# Designing a minibinder for a PadR family regulator

The target is a PadR family transcriptional regulator from a Tissierellia bacterium.

Target sequence: MARDNLSSGALTETTLLVLLCLYNELHGYGIKLKIEEKTKGRVELGMGTLYGALANLEEKNWIKKASVDGRRVNYIITEEGKIQIDNEQVRLTNLLELVKEMKEVHNV

Starting binder sequence: SREEFDERALALALRNGLDPDEFFEKRVELRRAGAGAELSRYMREFARRMPDGDRAELDDLIDAQ

Predicted complex (target, then binder):
């Protein structure tokens, strides 16, 4: 029922947004700021939620630690993580097309 | 609340020139390892890097957890 079934191919919004930030390496607080900027303030992740998500994504090998730059640990997306973004993009595209079709049928 | 803890702890770290990534990464690491005593000790040590008023605020936030 909830997001407990990742075998359906759906990503949570948090997961998708974090992955999208990591095509280039970035540290956690930087990810938080980038998501806030890109969503125009709609999504404000708490640092605990963000670091929980980072730990989960690392465990799945969708991201990895890229380097330790002085005091900072940076993350970067893996090839498996990029596949997950691509799969979600297809899912969202198909879903959007269905929304458009159903609205047109009902003249809304 | 967790969201309130995150917001206030982040603000305290930034106000004091401390690294919020250090704090929150360590917190997640220790919680996932089940190391509750070590987690509490670490957070108190982090708070001691702050002036008395901010330290007391973070200590209160930790106590509310």
């Amino acid at each position: 029922m909830a997001r407990d079934n990742l075998s359906s191919g759906a990503l949570t919004e948090t997961t998708l947004l974090v992955l999208l930030c990591l095509y280039n390496e970035l540290h956690g607080y930087g990810i938080k700021l980038k998501i806030e900027e890109k969503t125009k303030g709609r999504v404000e992740l708490g640092m605990g939620t963000l670091y929980g998500a980072l730990a989960n994504l690392e465990e799945k090998n969708w991201i990895k630690k890229a380097s330790v730059d002085g005091r900072r640990v940076n993350y970067i997306i893996t090839e498996e993580g990029k596949i997950q973004i691509d799969n979600e993009q297809v899912r969202l595209t198909n879903l959007l097309e269905l929304v458009k079709e159903m609205k047109e049928v009902h003249n809304v | 609340s967790r969201e309130e803890f995150d917001e206030r702890a982040l603000a305290l770290a930034l106000r004091n020139g401390l690294d919020p990534d250090e704090f929150f990464e360590k917190r997640v690491e220790l919680r996932r390892a089940g190391a509750g005593a070590e987690l509490s000790r670490y957070m108190r040590e982090f708070a001691r890097r702050m002036p008395d008023g901010d330290r007391a605020e973070l200590d209160d936030l930790i106590d509310a957890q």

All structures and binding outcomes here are computed predictions, not measurements.

## Along the binder's helices 1 and 2

Trial 1. What is R27→Y in the starting binder likely to do to binding?

Result: Likely enhance it, so this variant becomes the working design. Position 27, on helix 2, makes no lasting contact with the target as either arginine or tyrosine. Nearby, binder F24 and V28 gain packing against target G48. The effect may be indirect, with the tyrosine changing how helix 2 sits.

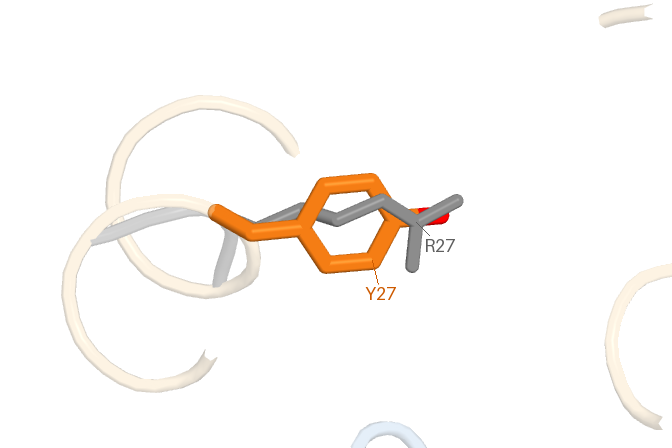
The R27→Y swap, with the old side chain gray and the new one orange; target residues, blue in the close-ups, are too distant to appear here. These views use one predicted model apiece and draw its polar contacts as dashes; the text goes by what most predictions agree on, which may be fewer bonds.

Trial 2. Do D6→M and R32→I together reduce the binder's hold on the target?

Result: Yes, the predicted hold is greatly reduced. Binder D6, on helix 1, packs against target G46 and hydrogen-bonds to the backbone of G48 and T49. Binder R32, on helix 2, touches target A55, hydrogen-bonds to N56 and forms a salt bridge with E59. Hydrophobic side chains cannot replace those polar bonds, and no reliable bound arrangement emerges. Either swap could be responsible.

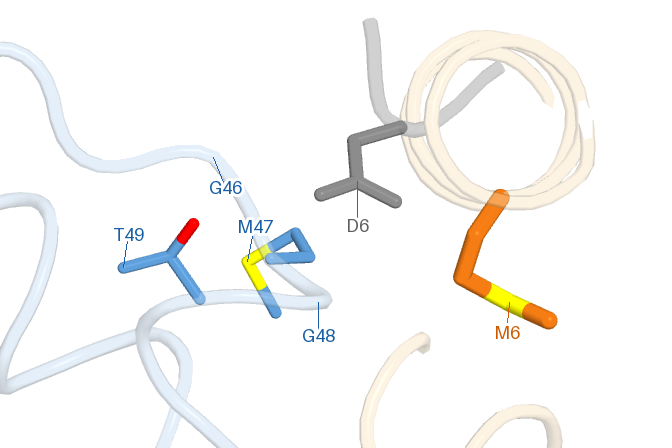
The D6→M swap beside target G46, M47, G48 and T49.

Trial 3. What verdict would you give D21→N for binding?

Result: Very unfavourable; predicted binding goes far down. Binder D21, on helix 2, hydrogen-bonds to target H27 and Y51 and to the backbone of G28 and Y29. Asparagine keeps the backbone and Y51 bonds but loses the bond to H27 and the packing on G28 and Y29. Since the two side chains are similar in size, aspartate's charge probably matters: a carboxylate is a stronger hydrogen-bond acceptor than an amide.

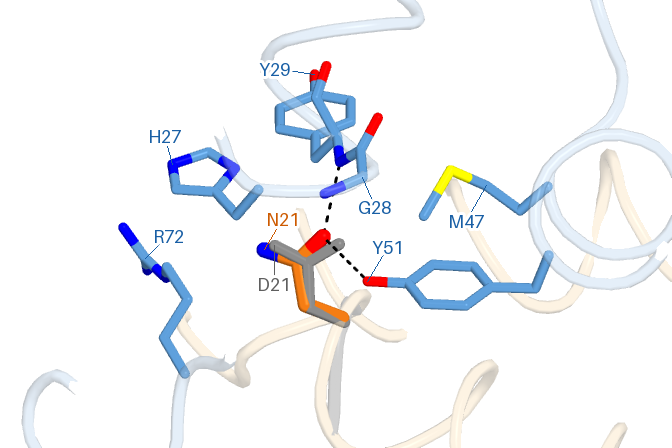
The D21→N swap among target H27, G28, Y29 and Y51.

Trial 4. Is L10→Q worth making?

Result: Probably not; binding is predicted to fall sharply. Binder L10, on helix 1, rests against target Y29, K32 and M47, and glutamine reaches the same residues. A polar amide is probably a poor substitute for leucine against an aromatic ring and a methionine. Elsewhere, binder E25 loses its salt bridge to target K65, while target R71 gains a salt bridge with binder E22 but also lies near the like charge of binder R49.

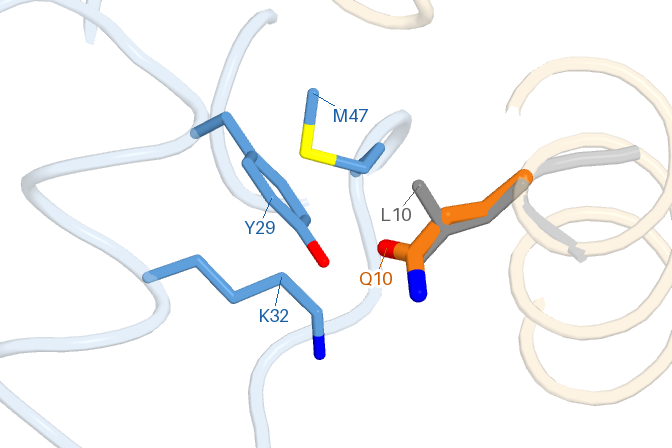
The L10→Q swap against target Y29, K32 and M47.

## Around target Y51 and G48

Trial 5. Is the variant with E25→R and Y42→F a gain or a loss for binding?

Result: A predicted gain, and both swaps join R27→Y in the working design. On helix 2, E25 packs against target Y51 and pairs with K65. Arginine gives up that salt bridge but keeps Y51 and reaches V73 on a target strand, so its long side chain may cover this surface better. Binder position 42, on helix 3, has no steady contact before or after, and the credit cannot be divided between the swaps. Binder D21 also loses its hydrogen bond to target H27, which suggests that bond is dispensable.

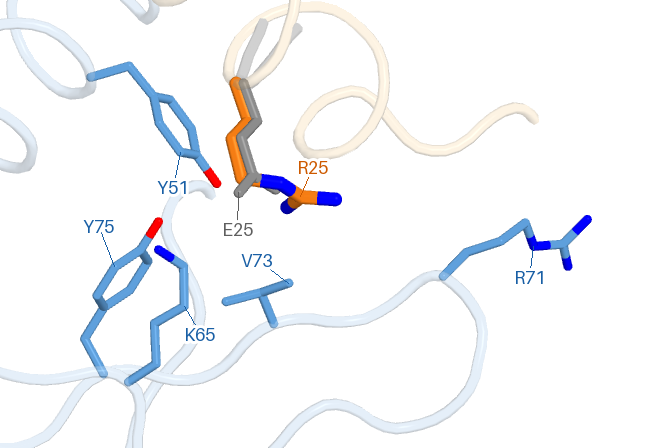
The E25→R swap near target Y51, K65 and V73.

Trial 6. What are D6→E and V28→F likely to do to binding?

Result: Likely diminish it. Glutamate keeps the charge of D6 but only grazes target G48, losing the backbone bond and the G46 contact. On helix 2, phenylalanine adds target M47 to the G48 and Y51 contacts that V28 makes. Meanwhile, binder L10 loses its packing on target K32, binder D21 on Y51, and binder R32 on A55. One or both larger side chains may be nudging the binder out of place.

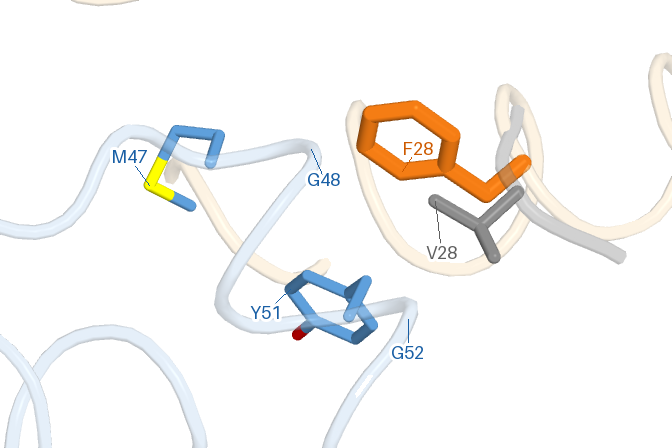
The V28→F swap beside target M47, G48, Y51 and G52.

Trial 7. Do L10→M and R31→L weaken the binder's hold?

Result: Yes, the modelled hold is reduced. Methionine meets target Y29, K32 and M47 just as leucine does. On helix 2, R31 only brushes target G48, and leucine there makes no lasting contact. Binder V28 also loses its packing on G48. A more flexible side chain at position 10 may fit less snugly, but the change at 31 could equally contribute.

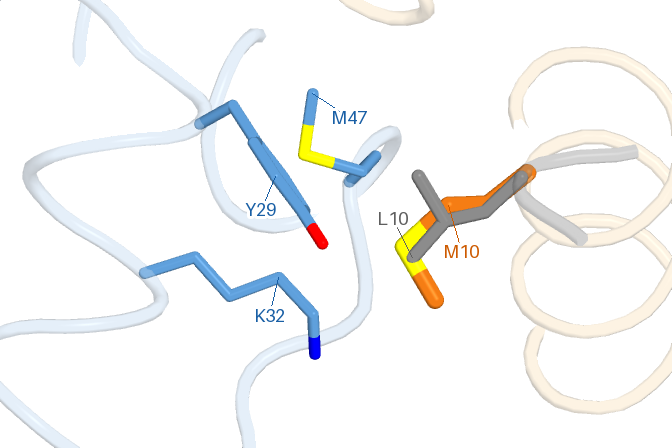
The L10→M swap against target Y29, K32 and M47.

Trial 8. What is your verdict on D6→N?

Result: Unfavourable; computed binding goes down. Binder D6 packs against target G46 and bonds to the G48 backbone, whereas asparagine only skims G48 and T49. These target residues lie near the start of a helix, where exposed backbone NH groups commonly welcome a negative charge. Together with the paired swaps to methionine and glutamate, this suggests a need for both aspartate's charge and its short reach.

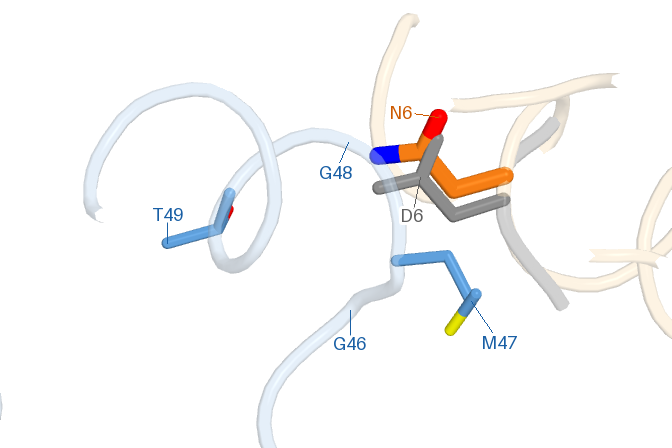
The D6→N swap beside target G46, M47, G48 and T49.

## Helix 1 and the interface edges

Trial 9. Would R2→Q be worth making?

Result: Not for binding; little change is expected, and the working design keeps R2. This helix 1 arginine bonds to the target's G48 backbone in the starting model, but it has no steady contact in the working design. Glutamine has none either, so there seems little to gain or lose.

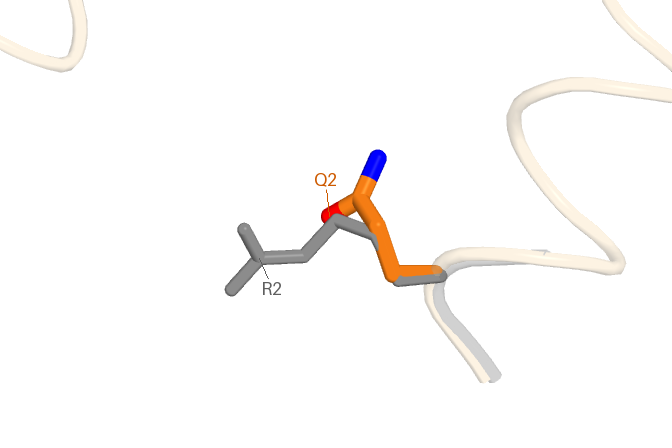
The R2→Q swap, with no target residue near enough to draw.

Trial 10. Would you call E7→R a gain or a loss?

Result: Seemingly neither; the prediction is about even, so E7 stays. This helix 1 position follows D6 directly, yet neither glutamate nor arginine engages the target from it. Even a charge reversal appears to matter little when the side chain has no partner across the interface.

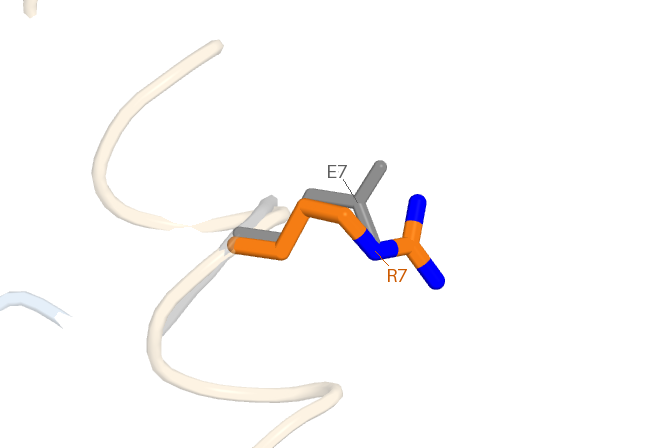
The E7→R swap, with no target residue in drawing range.

Trial 11. What effect are L14→E and R32→A likely to have on binding?

Result: They are likely to diminish it greatly. Binder L14, on helix 1, lies against target Y29. Glutamate keeps that contact and adds a hydrogen bond, but places a charge beside the aromatic ring. Alanine at 32 loses the contacts with target A55, N56 and E59 altogether. Both changes are plausible costs, and the new hydrogen bond does not make up for the pair.

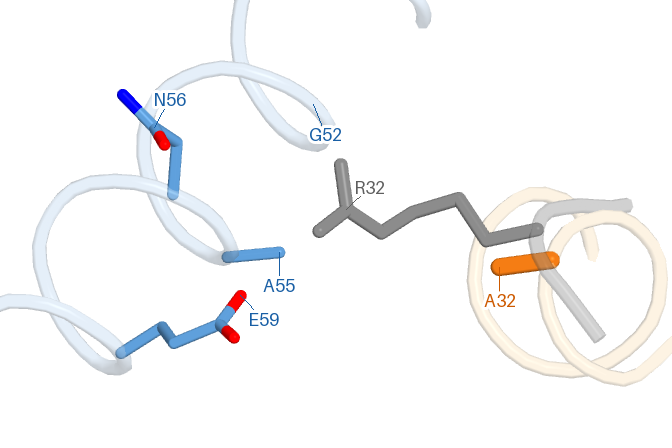
The R32→A swap near target A55, N56 and E59.

Trial 12. Does L10→Y loosen the binder's grip on the target?

Result: Yes, the predicted grip is much weaker. Tyrosine keeps leucine's contacts with target Y29, K32 and M47 and adds a hydrogen bond to Y29, while binder R25 gains one to the target's R71 backbone. However, binder P20, on helix 2, loses its packing against Y29. The larger ring may disturb the fit around Y29, and the added bonds do not compensate.

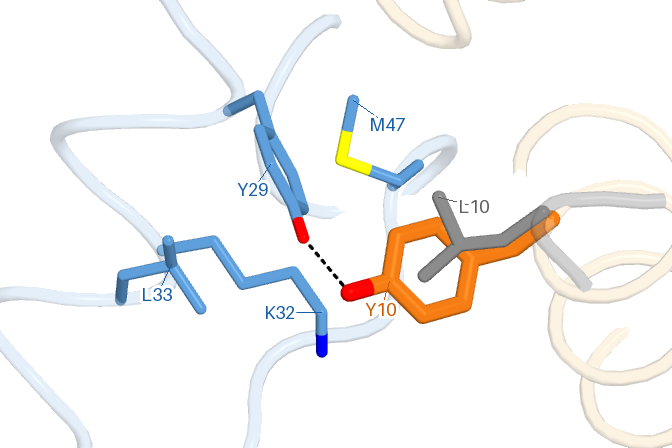
The L10→Y swap among target Y29, K32, L33 and M47.

## The Y51 face and neighbouring sites

Trial 13. How would you judge F24→A combined with R25→E?

Result: Strongly unfavourable; predicted binding drops steeply. Binder F24, on helix 2, covers target M47 and Y51, while R25 lies against Y51 and V73. With both changed, the binder has no dependable placement. Alanine removes a large hydrophobic surface, and glutamate at 25 is compatible with a bound model in the earlier designs. Suspicion therefore falls mainly on F24→A, although it is not tested alone.

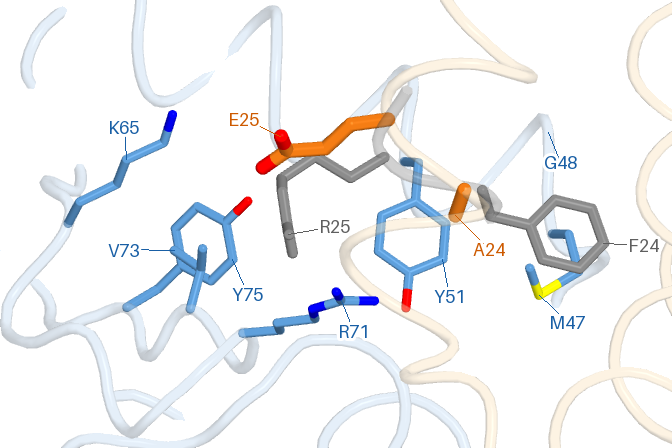
The F24→A and R25→E swaps near target M47, Y51, K65 and V73.

Trial 14. Are D6→R and R25→L worth making together?

Result: Probably not; a large fall in binding is predicted. Arginine puts a long, positive side chain where D6 fits against target G46 and the G48 backbone, the opposite of what that site seems to prefer. Leucine shortens the side chain that spans target Y51 and V73 and removes its charge. No convincing complex is modelled, and the effects of the swaps cannot be separated.

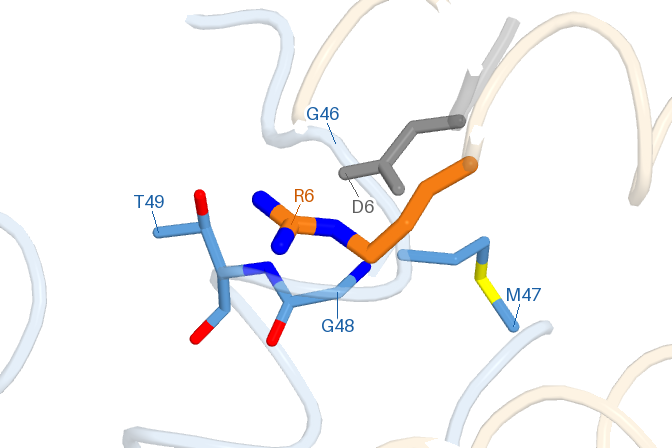
The D6→R swap, overlaid on the earlier design's pose, beside target G46, M47, G48 and T49.

Trial 15. Do L14→V and V28→F add up to a gain or a loss?

Result: A large predicted loss. The shorter valine hardly reaches target Y29, against which L14 packs. F28 again adds target M47 to its G48 and Y51 contacts, and binder D21 again loses its packing on Y51. Binder D6 also loses its hold on target G46 and G48, although binder D19 gains a salt bridge with target R72. The repeated loss at D21 hints that phenylalanine is too bulky at 28, but this swap is never isolated.

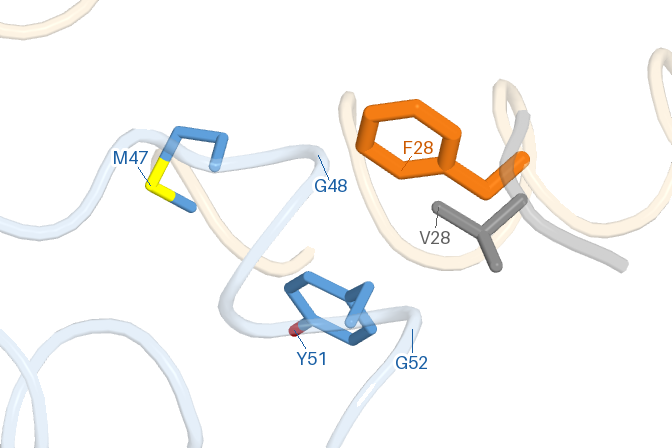
The V28→F swap near target M47, G48, Y51 and G52.

Trial 16. What is R25→W likely to do to binding?

Result: Likely diminish it severely. Binder R25 lies along target Y51 and V73, and although tryptophan might seem a natural partner for both, the variant finds no trustworthy bound position. There are thus no new contacts to inspect. Arginine and glutamate are both accommodated here, so the site may need a flexible side chain with a charged tip.

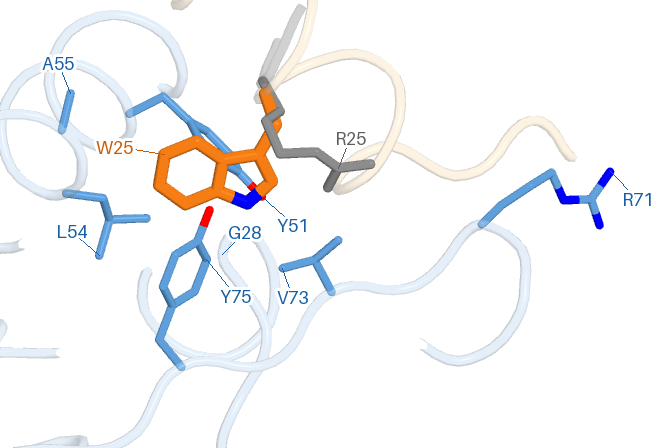
The R25→W swap, superimposed on the earlier design's pose, near target Y51, R71, V73 and Y75.

## Around target Y29

Trial 17. Does D21→Q reduce how well the binder holds on?

Result: Yes, the expected hold is greatly reduced. Binder D21 nestles among target H27, G28, Y29 and Y51, bonding to the G28 and Y29 backbone and to Y51. With glutamine, the complex cannot be modelled with confidence. Glutamine lacks the charge, as asparagine does, and is also longer, so the site probably calls for a compact carboxylate.

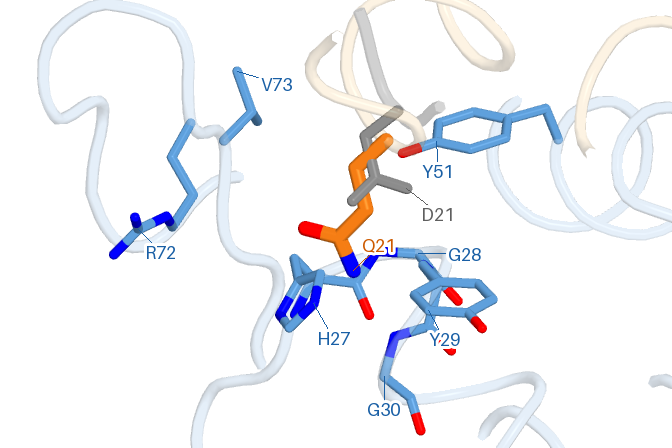
The D21→Q swap, placed on the earlier design's pose, among target H27, G28, Y29 and Y51.

Trial 18. What verdict does L10→I deserve?

Result: Highly unfavourable; computed binding falls a long way. Isoleucine keeps target Y29 and M47 but loses leucine's contact with K32, and the backbone bond of binder D6 shifts from target G48 to M47. Isoleucine matches leucine in size but branches closer to the backbone. Taken with glutamine, methionine and tyrosine, this suggests that shape matters at position 10 as well as hydrophobicity.

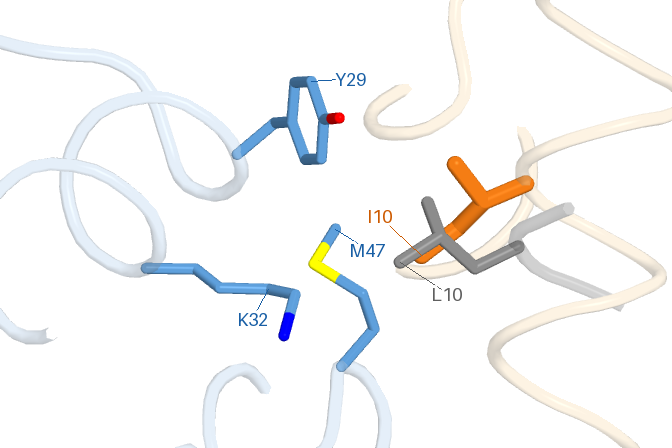
The L10→I swap against target Y29, K32 and M47.

Trial 19. Is L14→Y worth adopting?

Result: Probably not; binding is predicted to drop sharply. Binder L14 packs against target Y29, and tyrosine in its place leaves no credible bound model. The ring may simply be too large. With the paired swaps to glutamate and valine also faring poorly, a medium-sized hydrophobic side chain with leucine's reach seems the best fit.

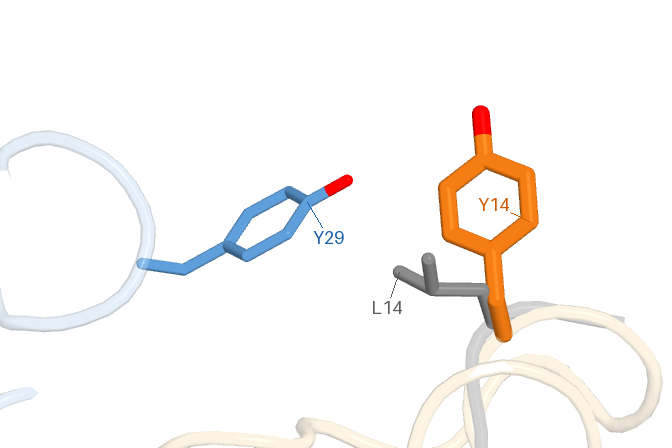
The L14→Y swap next to target Y29.

## What the target wants from a binder

The best design overall is the working design from trial 5, carrying E25→R, R27→Y and Y42→F. It is predicted to bind far better than the starting design, and its interface is modelled with confidence.

Final binder sequence: SREEFDERALALALRNGLDPDEFFRKYVELRRAGAGAELSRFMREFARRMPDGDRAELDDLIDAQ

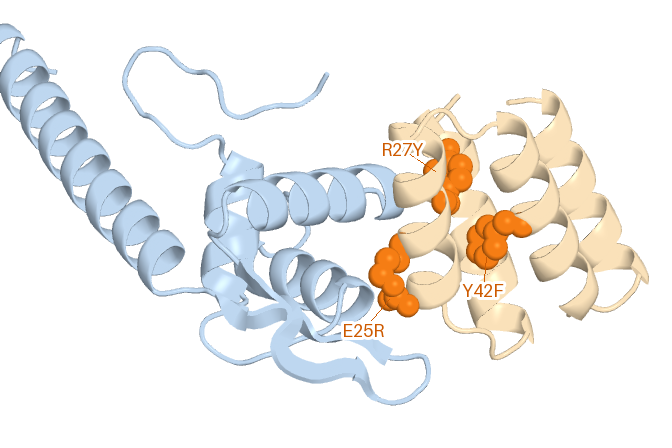
The whole final complex, with the target pale blue, the binder pale orange and the side chains that differ from the start as orange spheres.

The predictions favour short, negatively charged side chains against the target's backbone: binder D6 at target G46 and G48, and binder D21 at G28 and Y29, where it also bonds to Y51. Even the close relative asparagine lowers predicted binding at either position.

They also favour a closely fitted hydrophobic surface. Binder L10, L14 and P20 surround target Y29, with L10 extending to K32 and M47. Binder F24 covers target M47 and Y51, and the small V28 fits against G48 and Y51. At the edges, the favoured design uses long, charged side chains: R25 across target Y51 and V73, and R32 reaching A55, N56 and E59. The evidence for F24, V28 and R32 comes from paired swaps and is less certain, and P20 is untested.

The predictions argue against large rings at binder positions 10, 14 and 25, and probably 28, against polar or differently shaped replacements for the leucines, and against removing the charge or adding length at either aspartate. Positions 2 and 7 tolerate the swaps tried, while Y27 shows that a residue with no steady target contact can still improve predicted binding.